# Fitting antibody loops to the helical face of a Rhizobium toxin

A helical surface that mixes hydrocarbon with charge asks two things of a binder: cover the nonpolar side chains, and give the polar ones partners in exchange for the water they lose. Here leucines, an isoleucine and tyrosines lay among arginines and acidic residues. The target was a RelE/ParE family toxin from a type II toxin-antitoxin system of an unclassified Rhizobium, and the binder was an antibody Fv.

Target sequence: MKDGWTFSYSETALRGLASIYRYIAEQNPDAASRFIVDIDHKISALAHNKVRGAPRDWLHQGLRVFPYKERCIYFIAQHHQIRVIRVLHGRQNVTPDMFAPNAED

Starting Fv: VH: EVQLVESGGGLVQPGGSLKLSCAASGFTFSDVAIHWVRQASGKGLEWVGRITTKANNYATAYAASMRGRLTISRDDSKNTAFLQMNSLKSDDTAMYYCVIGAVEEPFQWGQGTLVTVSS VL: DIVMTQSPLSLSVTPGEPASISCRSSQSLLHRFLPMLLEWYLQKPGQSPQPLIYLGSIRASGVPDRFSGSGSGTDFTLKIIRVEAEDAGTYYCMQFIHIPLTFGQGTRLEIK

Predicted structure:
């Protein structure tokens, strides 16, 4: 346990997750709750196992992605930490401006 | 820029009907749920109902206080949502707002349209 | 339905002084690690509500940094470090964890 990495969410990732929660919960609050628990457990496991994912440097330097179910977890791994930047739908078109630096982080 | 413009308000007698419209621009209308919220003069805010997107089968939900008297609909080809109100009562007198929430954005409100139910 | 209760319902503040508005929910608005699923609005006379703070603590675009939001679980606070004349109006909190969306009763802020 002491050898695993930690993880954190950017404000952008938290807003996105809250928005996905709101979208699902309009129909099924229990499903929305399960989604949030499930994604958090998965990200915790990525950090514990030091998973680096696939590179996406053309979107943002150092960016990595891990596909999970119908979504893609976008993150940066550095200094024994995973920093989650966005969680997007797997079929969503992604562009570099979605990962551009801004005042939120 | 996101814009929501409500229209169709006016004076109507008790028992009457009225159809409100919400014209939208500046975003992909078909991707967001549309809420209606009302505010009686000098009073607080009350959620009235919501219609979801095509992806969620245009499912609707309504406040218990309006049960059986409302129909919310939308026409995605015209970027417009509608609130049909029937059997209006004097306590339905209020400013009616359309409201949207988008991914990673706060809820955005229109300017409202006034409905007055009076003899 | 989630009941939202604001206090105080009215507040009169000298320009340059701080103001604090509380909002309490009848059930937790926290869900694990998510931001608080709560928004704050300012409604100036004759206008529609305008978003001020969303997700409990994040300022909406164009909102000055003298506004801040905080809270935990069922207790939420909006703070204004130094009140200005343009801050006058009625402040509402709103939860969006469940429909029906529900609002606090409002807090009217007057500038002396």
């Amino acid at each position: 346990m002491k050898d695993g990495w930690t993880f954190s969410y950017s404000e952008t990732a938290l807003r996105g997750l809250a928005s996905i929660y709101r979208y699902i919960a309009e129909q099924n609050p229990d499903a929305a709750s399960r989604f949030i628990v499930d994604i958090d457990h998965k990200i915790s496991a990525l950090a514990h196992n030091k998973v680096r994912g696939a590179p996406r440097d053309w979107l943002h330097q150092g960016l990595r992605v891990f596909p999970y179910k119908e979504r893609c977890i976008y993150f940066i791994a550095q200094h024994h930490q995973i920093r989650v930047i966005r969680v997007l739908h797997g079929r969503q078109n992604v562009t570099p401006d979605m990962f551009a630096p801004n005042a939120e982080d | 820029e996101v814009q929501l413009v409500e229209s169709g308000g006016g004076l109507v007698q008790p028992g009457g009907s009225l159809k409100l419209s919400c014209a939208a621009s500046g975003f992909t209308f078909s991707d967001v749920a549309i809420h209606w919220v009302r505010q009686a003069s000098g009073k607080g805010l009350e959620w009235v109902g919501r219609i979801t997107t095509k992806a969620n089968n245009y499912a609707t939900a309504y406040a218990a206080s309006m049960r059986g008297r409302l129909t919310i609909s939308r026409d995605d080809s015209k970027n417009t949502a509608f609130l049909q109100m029937n059997s209006l009562k004097s306590d339905d007198t209020a400013m009616y707002y359309c409201v949207i929430g988008a991914v990673e954005e706060p809820f955005q409100w229109g300017q409202g349209t006034l409905v007055t139910v009076s003899s | 339905d989630i009941v939202m209760t604001q206090s105080p319902l009215s507040l009169s503040v000298t320009p340059g002084e701080p103001a604090s508005i509380s909002c309490r929910s009848s059930q937790s608005l926290l869900h694990r690690f998510l931001p608080m699923l709560l928004e704050w609005y300012l409604q100036k006379p004759g206008q529609s509500p305008q978003p001020l703070i969303y997700l409990g603590s994040i300022r909406a675009s164009g909102v000055p940094d003298r506004f801040s939001g905080s809270g935990s679980g069922t207790d939420f606070t909006l703070k204004i470090i130094r009140v200005e004349a343009e801050d006058a109006g009625t402040y509402y909190c709103m939860q969006f964890i469940h429909i029906p969306l529900t609002f606090g009763q409002g807090t009217r802020l007057e500038i002396k």

All structures and outcomes here were predicted by computation, not measured at the bench. A script chose the mutations, and each variant was built on and compared with the reference, meaning the best design so far. Numbering runs sequentially along each chain, without an antibody scheme. Binder residues are marked heavy or light, and unmarked residues belong to the target.

## 1. Heavy F107Y + light L34Y

Heavy F107Y + light L34Y was predicted to be unfavorable. Heavy Phe107 had rested against the target's Arg22, while light Leu34 sat among Leu17, Ala18, Tyr21 and Ile36. The variant could not be placed reliably on the target. A tyrosine may have been too large or polar for that nonpolar cluster, but either mutation could have been responsible.

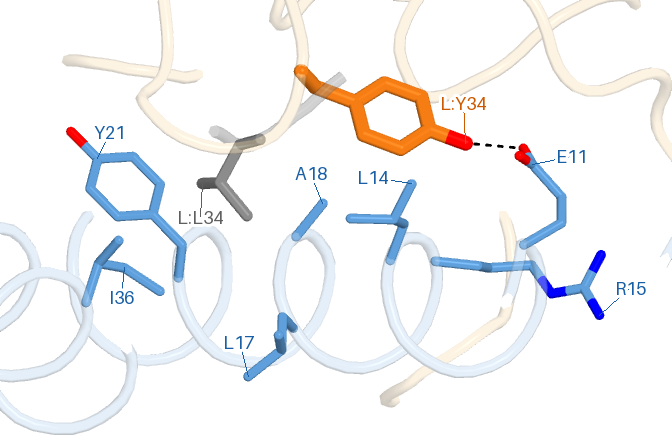
Light L34Y near target Leu17, Ala18, Tyr21 and Ile36, with the old side chain gray, the new one orange and target residues blue. In every panel, a dashed line is a polar contact in that particular model; the text counts only contacts that most of the models share.

## 2. Light H31L

Bearing light H31L, the Fv was expected to bind less strongly. Light His31, in CDR-L1, had touched Tyr21, Ser33 and Ile36 and made a hydrogen bond to the serine. No dependable binding geometry emerged with leucine, which cannot form that bond and apparently offered too little in return within the starting loop.

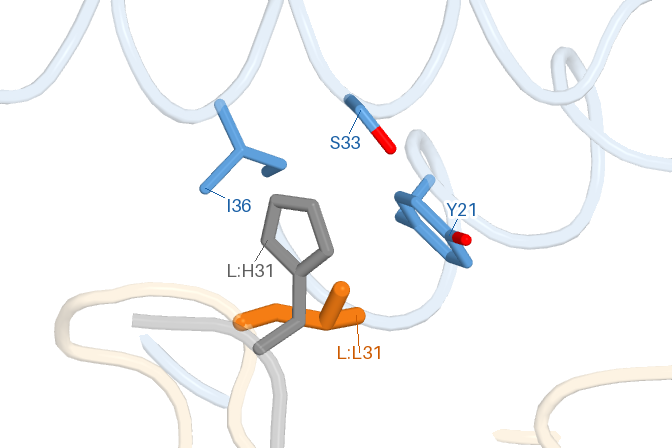
Light H31L beside target Tyr21, Ser33 and Ile36.

## 3. Light P35L

Predicted binding strength for light P35L was far below that of the reference. Light Pro35 had lain against Leu14, and without it the Fv's position became uncertain. Proline restrains the backbone, so the mutation may have changed the shape of CDR-L1 as well as a local contact.

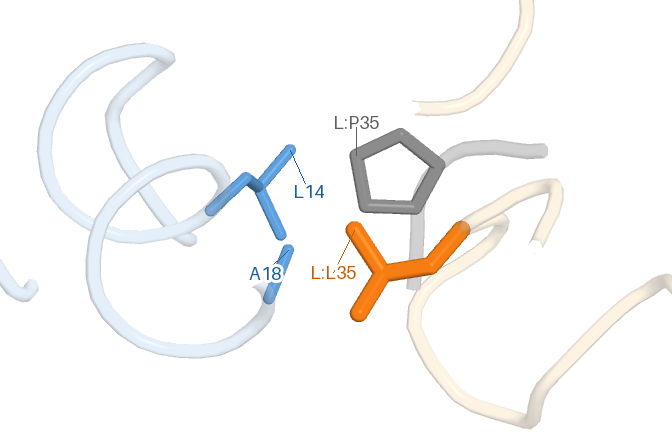
Light P35L near target Leu14 and Ala18.

## 4. Heavy N56H + heavy F107D + light I58L

Once heavy N56H + heavy F107D + light I58L was introduced, the modelled grip loosened. The original residues had met Gln27, Arg22 and Arg15, respectively, and their replacements could not be located with confidence. Aspartate might seem a natural partner for Arg22, but it gives up the broad ring on which an arginine can lie. Its effect could not be separated from the other two.

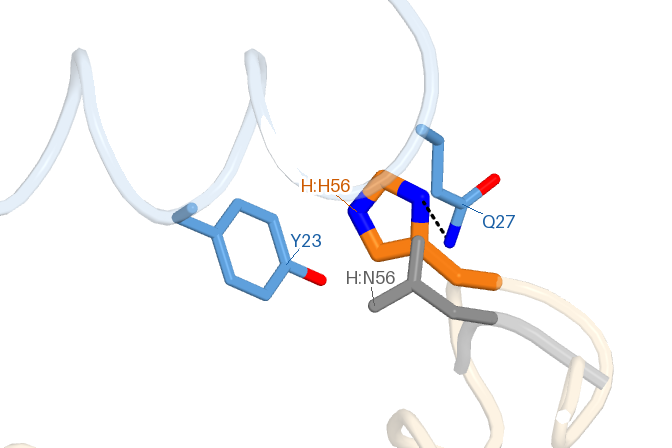
Heavy N56H near target Tyr23 and Gln27.

## 5. Heavy N56I

The computed interface for heavy N56I was likely worse than the reference's. Heavy Asn56, in CDR-H2, had leaned on Gln27, and the variant gave no trustworthy arrangement. A branched hydrocarbon probably suited this polar edge less well than an amide. The starting design remained the reference.

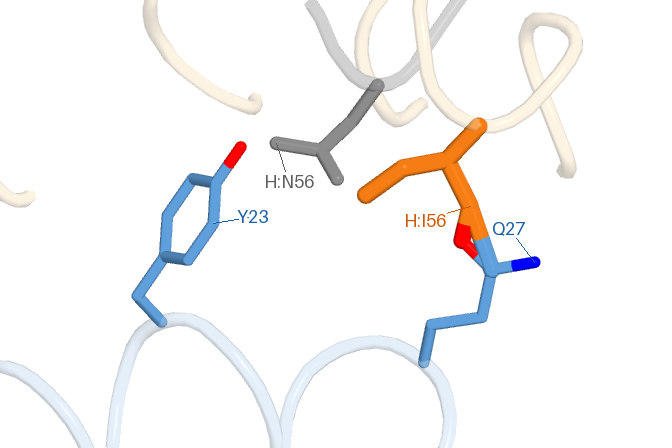
Heavy N56I near target Tyr23 and Gln27.

## 6. Light H31L + P35L + I97L

Light H31L + P35L + I97L was predicted to be strongly favorable and became the reference. The Fv shifted on the target. Light Leu31 kept the histidine's neighbors without its hydrogen bond, and light Leu35 reached beyond Leu14 to Leu17 and Ile36. Light Leu97 stayed against Tyr21 and added a backbone hydrogen bond to it.

Elsewhere, light Phe33 left Tyr9, Leu14 and Leu17, while light Arg32 gained a hydrogen bond to His41. Glu26 picked up packing from heavy Ala33 and a hydrogen bond from heavy Asn56. Two of these mutations had been harmful alone, so their value depended on context, perhaps because the leucines fitted only in the shifted arrangement. Light I97L was never tested alone.

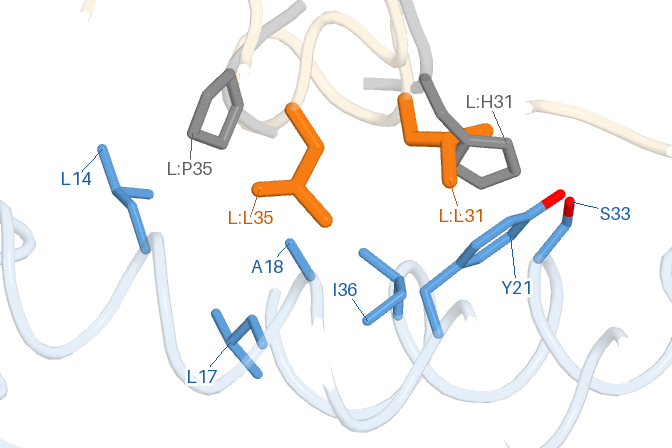
Light H31L + P35L among target Leu14, Leu17, Tyr21, Ser33 and Ile36.

## 7. Heavy E104G + heavy P106L + light L55N

With heavy E104G + heavy P106L + light L55N, the Fv was predicted to bind less strongly. Heavy Glu104 had formed a salt bridge with Arg86 and a backbone hydrogen bond to Ser19, while lying over Arg15 and Gly16. Glycine merely grazed Ser19. Light Leu55 had covered Leu14 and Ala18, whereas asparagine hardly reached Leu14, and heavy position 106 stayed marginal to Arg22. Either the lost charge pair or the lost packing could explain the decline.

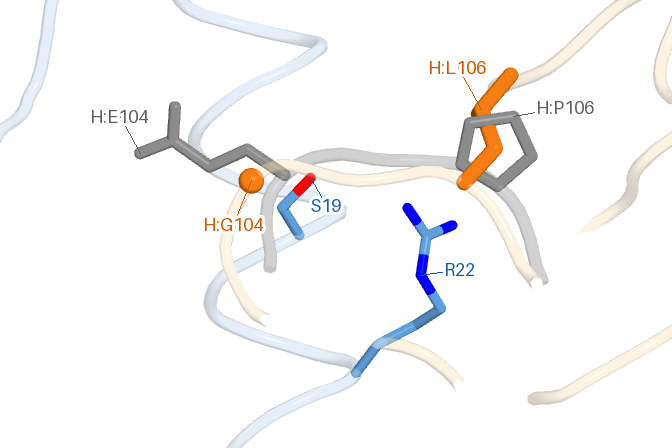
Heavy E104G + P106L near target Ser19 and Arg22, with the old binder superimposed on the new pose.

## 8. Heavy N56H

Computed binding strength for heavy N56H appeared higher, and the mutation was kept. Histidine preserved the asparagine's hydrogen bond to Glu26 and its contact with Gln27, and added packing against Tyr23 and Glu26. The ring plausibly supplied more surface while remaining polar. This mutation had also been part of the unfavorable variant 4, but with two companions and before the Fv shifted.

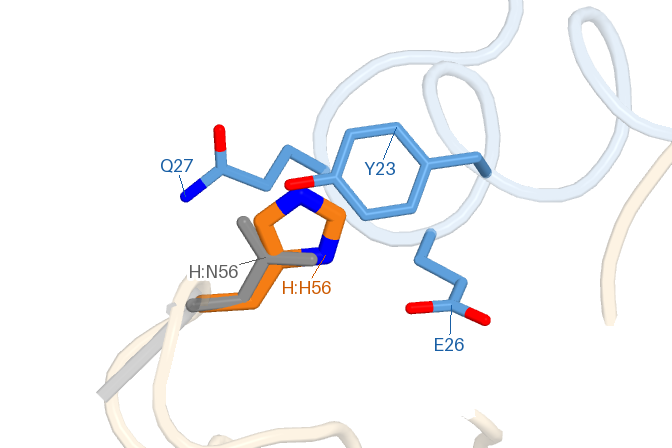
Heavy N56H beside target Tyr23, Glu26 and Gln27.

## 9. Light L35F + L37W

After light L35F + L37W, the expected grip was far looser. Light Leu35 had fitted among Leu14, Leu17 and Ile36, and light Leu37 against Tyr21. The prediction no longer settled on a credible complex. Crowding by one or both aromatic rings is a reasonable guess.

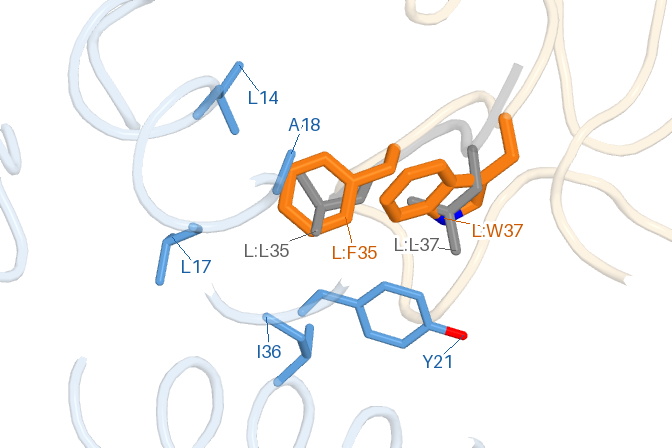
Light L35F + L37W near target Leu14, Leu17, Tyr21 and Ile36.

## 10. Light L37I + L97A

The modelled interface for light L37I + L97A was likely much worse. Light Ile37 still met Tyr21, but light Ala97 lost the backbone hydrogen bond to it and only brushed Tyr21, Ala25 and Pro29. Heavy Ala33 and heavy Arg50 also let go of Glu26, and heavy Glu104 lost its backbone bond to Arg15. The side chains around Tyr21 therefore seemed to help seat the whole Fv.

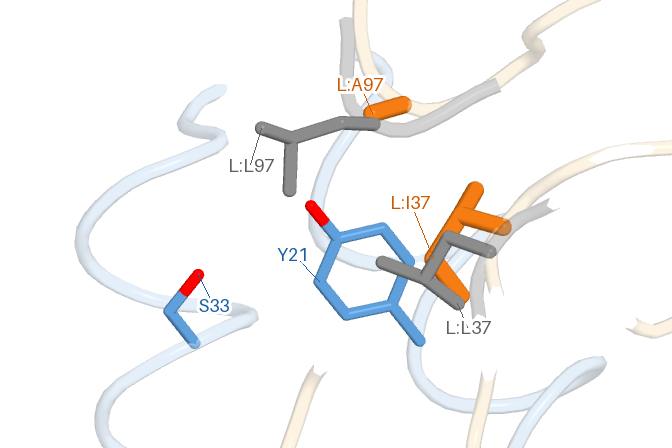
Light L37I + L97A near target Tyr21 and Ser33.

## 11. Light L31D + F96Y

Light L31D + F96Y was computed to be strongly unfavorable. Light Leu31 had contacted Tyr21, Ser33 and Ile36, and light Phe96 had supported Arg22. The new contacts were too uncertain to read. Burying a carboxylate beside Ile36 would probably be costly, although the added tyrosine hydroxyl may also have contributed.

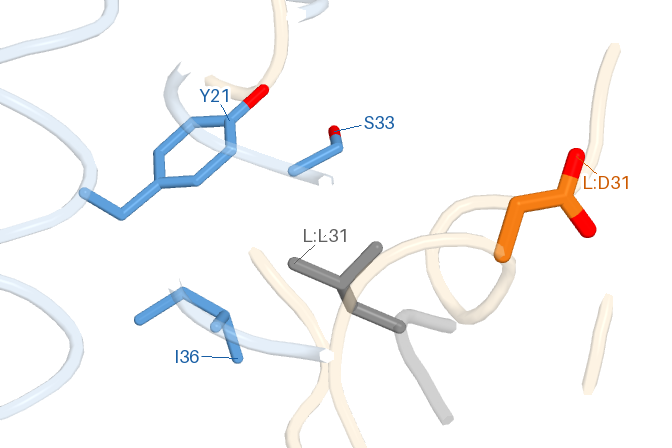
Light L31D near target Tyr21, Ser33 and Ile36, with the variant superimposed on the earlier design's pose.

## 12. Heavy H56Y + G101W

Carrying heavy H56Y + G101W, the Fv was predicted to bind much less strongly. Heavy Tyr56 bonded to the backbone of Tyr23 and still touched Glu26 and Gln27, but lacked the hydrogen bond to Glu26. Heavy Trp101 packed against Ala18 and Arg22 and made a backbone bond to that arginine, which glycine had scarcely reached.

Meanwhile, backbone hydrogen bonds from heavy Ala102 and heavy Glu105 to Arg22 disappeared, as did that from heavy Glu104 to Arg15. The indole may have won its contacts by displacing the rest of CDR-H3.

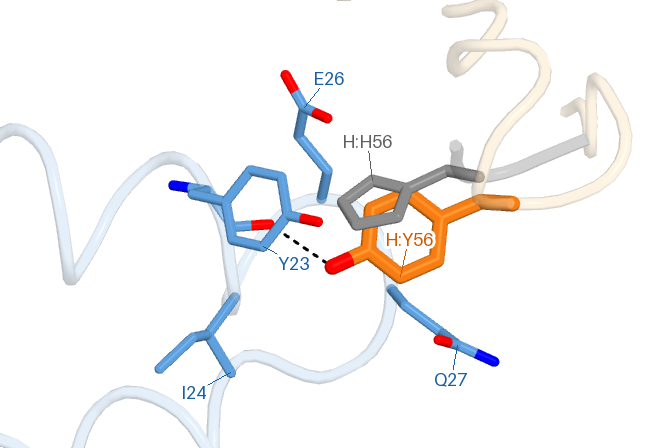
Heavy H56Y beside target Tyr23, Ile24, Glu26 and Gln27.

## 13. Light L34I

Predicted binding strength for light L34I seemed level with the reference, so leucine stayed. Light Leu34 had touched Tyr9, Leu14 and Leu17. Isoleucine touched Tyr9 and Asp40, while light Leu35 gained Ala18. The loop appeared to redistribute its packing at little cost.

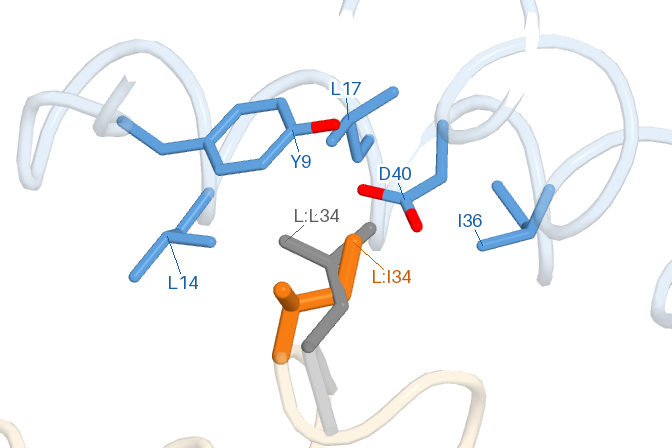
Light L34I among target Tyr9, Leu14, Leu17, Ile36 and Asp40.

## 14. Light L37S

Once light L37S was made, the predicted grip was far looser. Light Leu37 had lain against Tyr21, and the serine variant had no well-defined placement. This single mutation suggested that nonpolar cover for the tyrosine ring mattered greatly, and that a short hydroxyl side chain could not provide it.

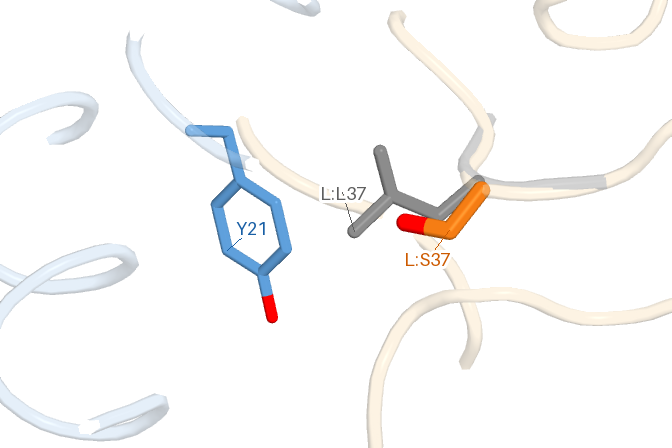
Light L37S beside target Tyr21, with the variant superimposed on the earlier design's pose.

## 15. Light R32N + Y54V + I58R

The computed interface for light R32N + Y54V + I58R was likely worse. Light Asn32 stayed on Val37 but exchanged the His41 contacts for a hydrogen bond to Asp40. In the framework, light Val54 barely reached Arg15, against which the tyrosine had packed. Light Arg58 added a salt bridge to the existing Glu11 contact.

Arg15 traded a backbone bond from heavy Glu104 for one from light Arg59, and light Leu35 left Leu14. The new polar contacts apparently did not repay these losses.

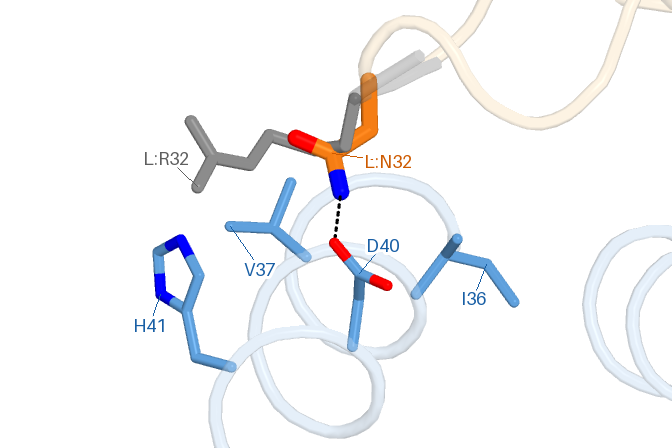
Light R32N near target Val37, Asp40 and His41.

## 16. Heavy T53P + light A60E

Heavy T53P + light A60E was predicted to be favorable, and both mutations were carried forward. Light Ala60 had made no consistent contact, whereas glutamate formed a salt bridge with Arg15. Heavy position 53 only skimmed Glu26 before and after. Nearby, heavy His56 gained a hydrogen bond to Tyr23, and heavy Thr52 left Glu26. The charge pair is the simplest explanation, but proline may also have helped by adjusting CDR-H2.

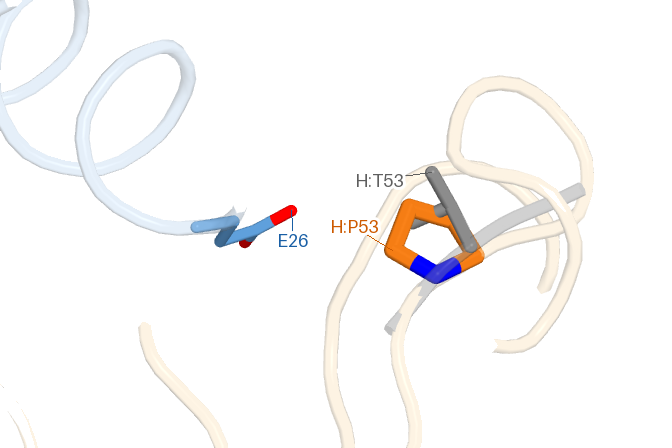
Heavy T53P near target Glu26.

## 17. Light L55Y + F96L + L97R

Bearing light L55Y + F96L + L97R, the Fv was expected to bind far less strongly. Light Tyr55 kept Ala18 but left Leu14 to pack against and hydrogen-bond with Arg22. Light Leu96 still touched Arg22, while light Arg97 lost the backbone bond to Tyr21.

Heavy Glu105 also lost its bond to Arg22, and CDR-L1 slipped from Ser33 and Val37, despite fresh light-chain contacts with Ala18 and Arg15. A long, charged side chain beside Tyr21 and competition for Arg22 were both plausible causes.

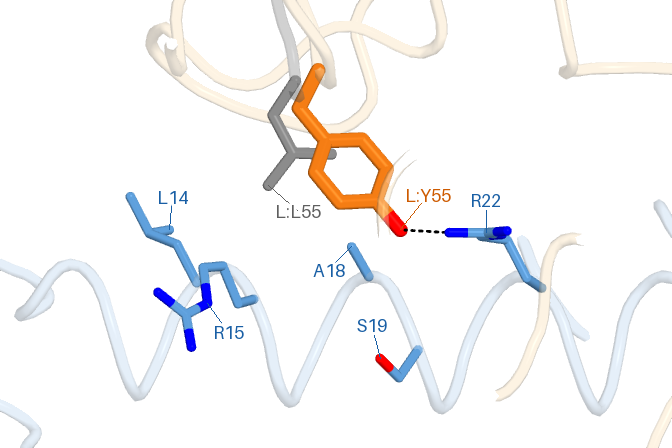
Light L55Y near target Leu14, Ala18 and Arg22.

## 18. Light R32E

Modelled binding strength for light R32E seemed about unchanged, and arginine was retained. Glutamate kept the Val37 packing and the hydrogen bond to His41, but replaced the salt bridge to Asp40 with a close approach of like charges. Light Leu34 gained Leu17, and heavy Glu104 lost Gly16. These contacts did not explain why charge reversal cost so little.

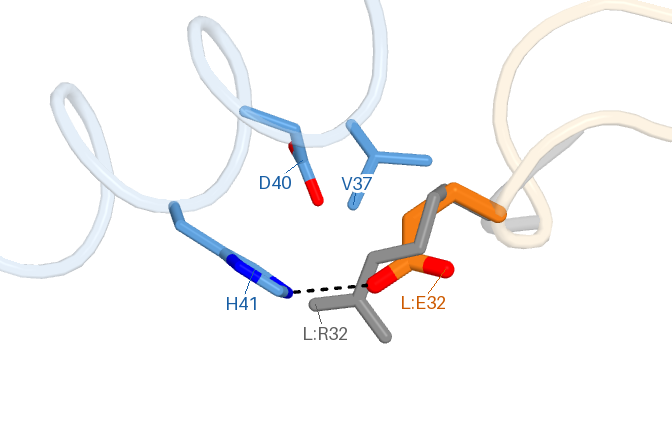
Light R32E beside target Val37, Asp40 and His41.

## The final design and what the target wants

The best design was variant 16, whose confidently predicted interface ranked far above that of the start. It carried heavy T53P + N56H and light H31L + P35L + A60E + I97L.

Final Fv: VH: EVQLVESGGGLVQPGGSLKLSCAASGFTFSDVAIHWVRQASGKGLEWVGRITPKAHNYATAYAASMRGRLTISRDDSKNTAFLQMNSLKSDDTAMYYCVIGAVEEPFQWGQGTLVTVSS VL: DIVMTQSPLSLSVTPGEPASISCRSSQSLLLRFLLMLLEWYLQKPGQSPQPLIYLGSIRESGVPDRFSGSGSGTDFTLKIIRVEAEDAGTYYCMQFLHIPLTFGQGTRLEIK

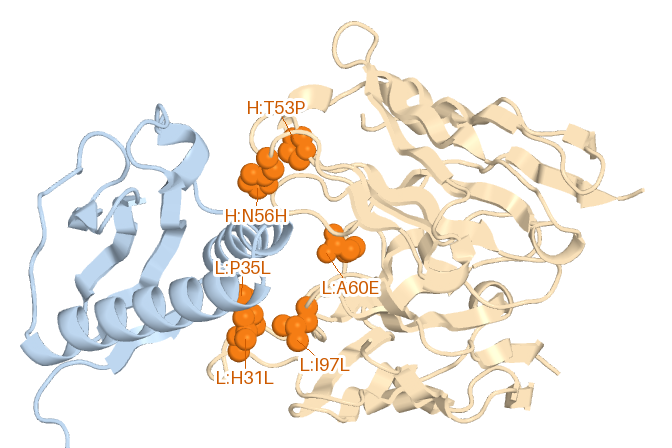
The whole final complex, with the target pale blue, the binder pale orange and side chains that differ from the start as orange spheres.

The predictions favored leucine-sized hydrocarbon over the patch formed by Leu14, Leu17, Tyr21 and Ile36. Leucines at light positions 31, 35 and 97 were favored as a set, alongside light Leu37 against Tyr21. Variants that put bulky rings, small side chains or charges into this group fared much worse, although only light L37S was tested alone.

Around that patch, the predictions favored well-placed polar partners: histidine at heavy 56 for Tyr23 and Glu26, glutamate at heavy 104 for Arg86, and glutamate at light 60 for Arg15, the last introduced together with heavy Pro53. In the best design, Arg22 lay against heavy Phe107 and light Phe96 and was held by the CDR-H3 backbone.

Light 32 tolerated charge reversal, and light 34 accepted isoleucine. Elsewhere, the predictions argued against uncovering Tyr21, and against gaining a new contact at the expense of the CDR-H3 backbone bonds to Arg15 and Arg22.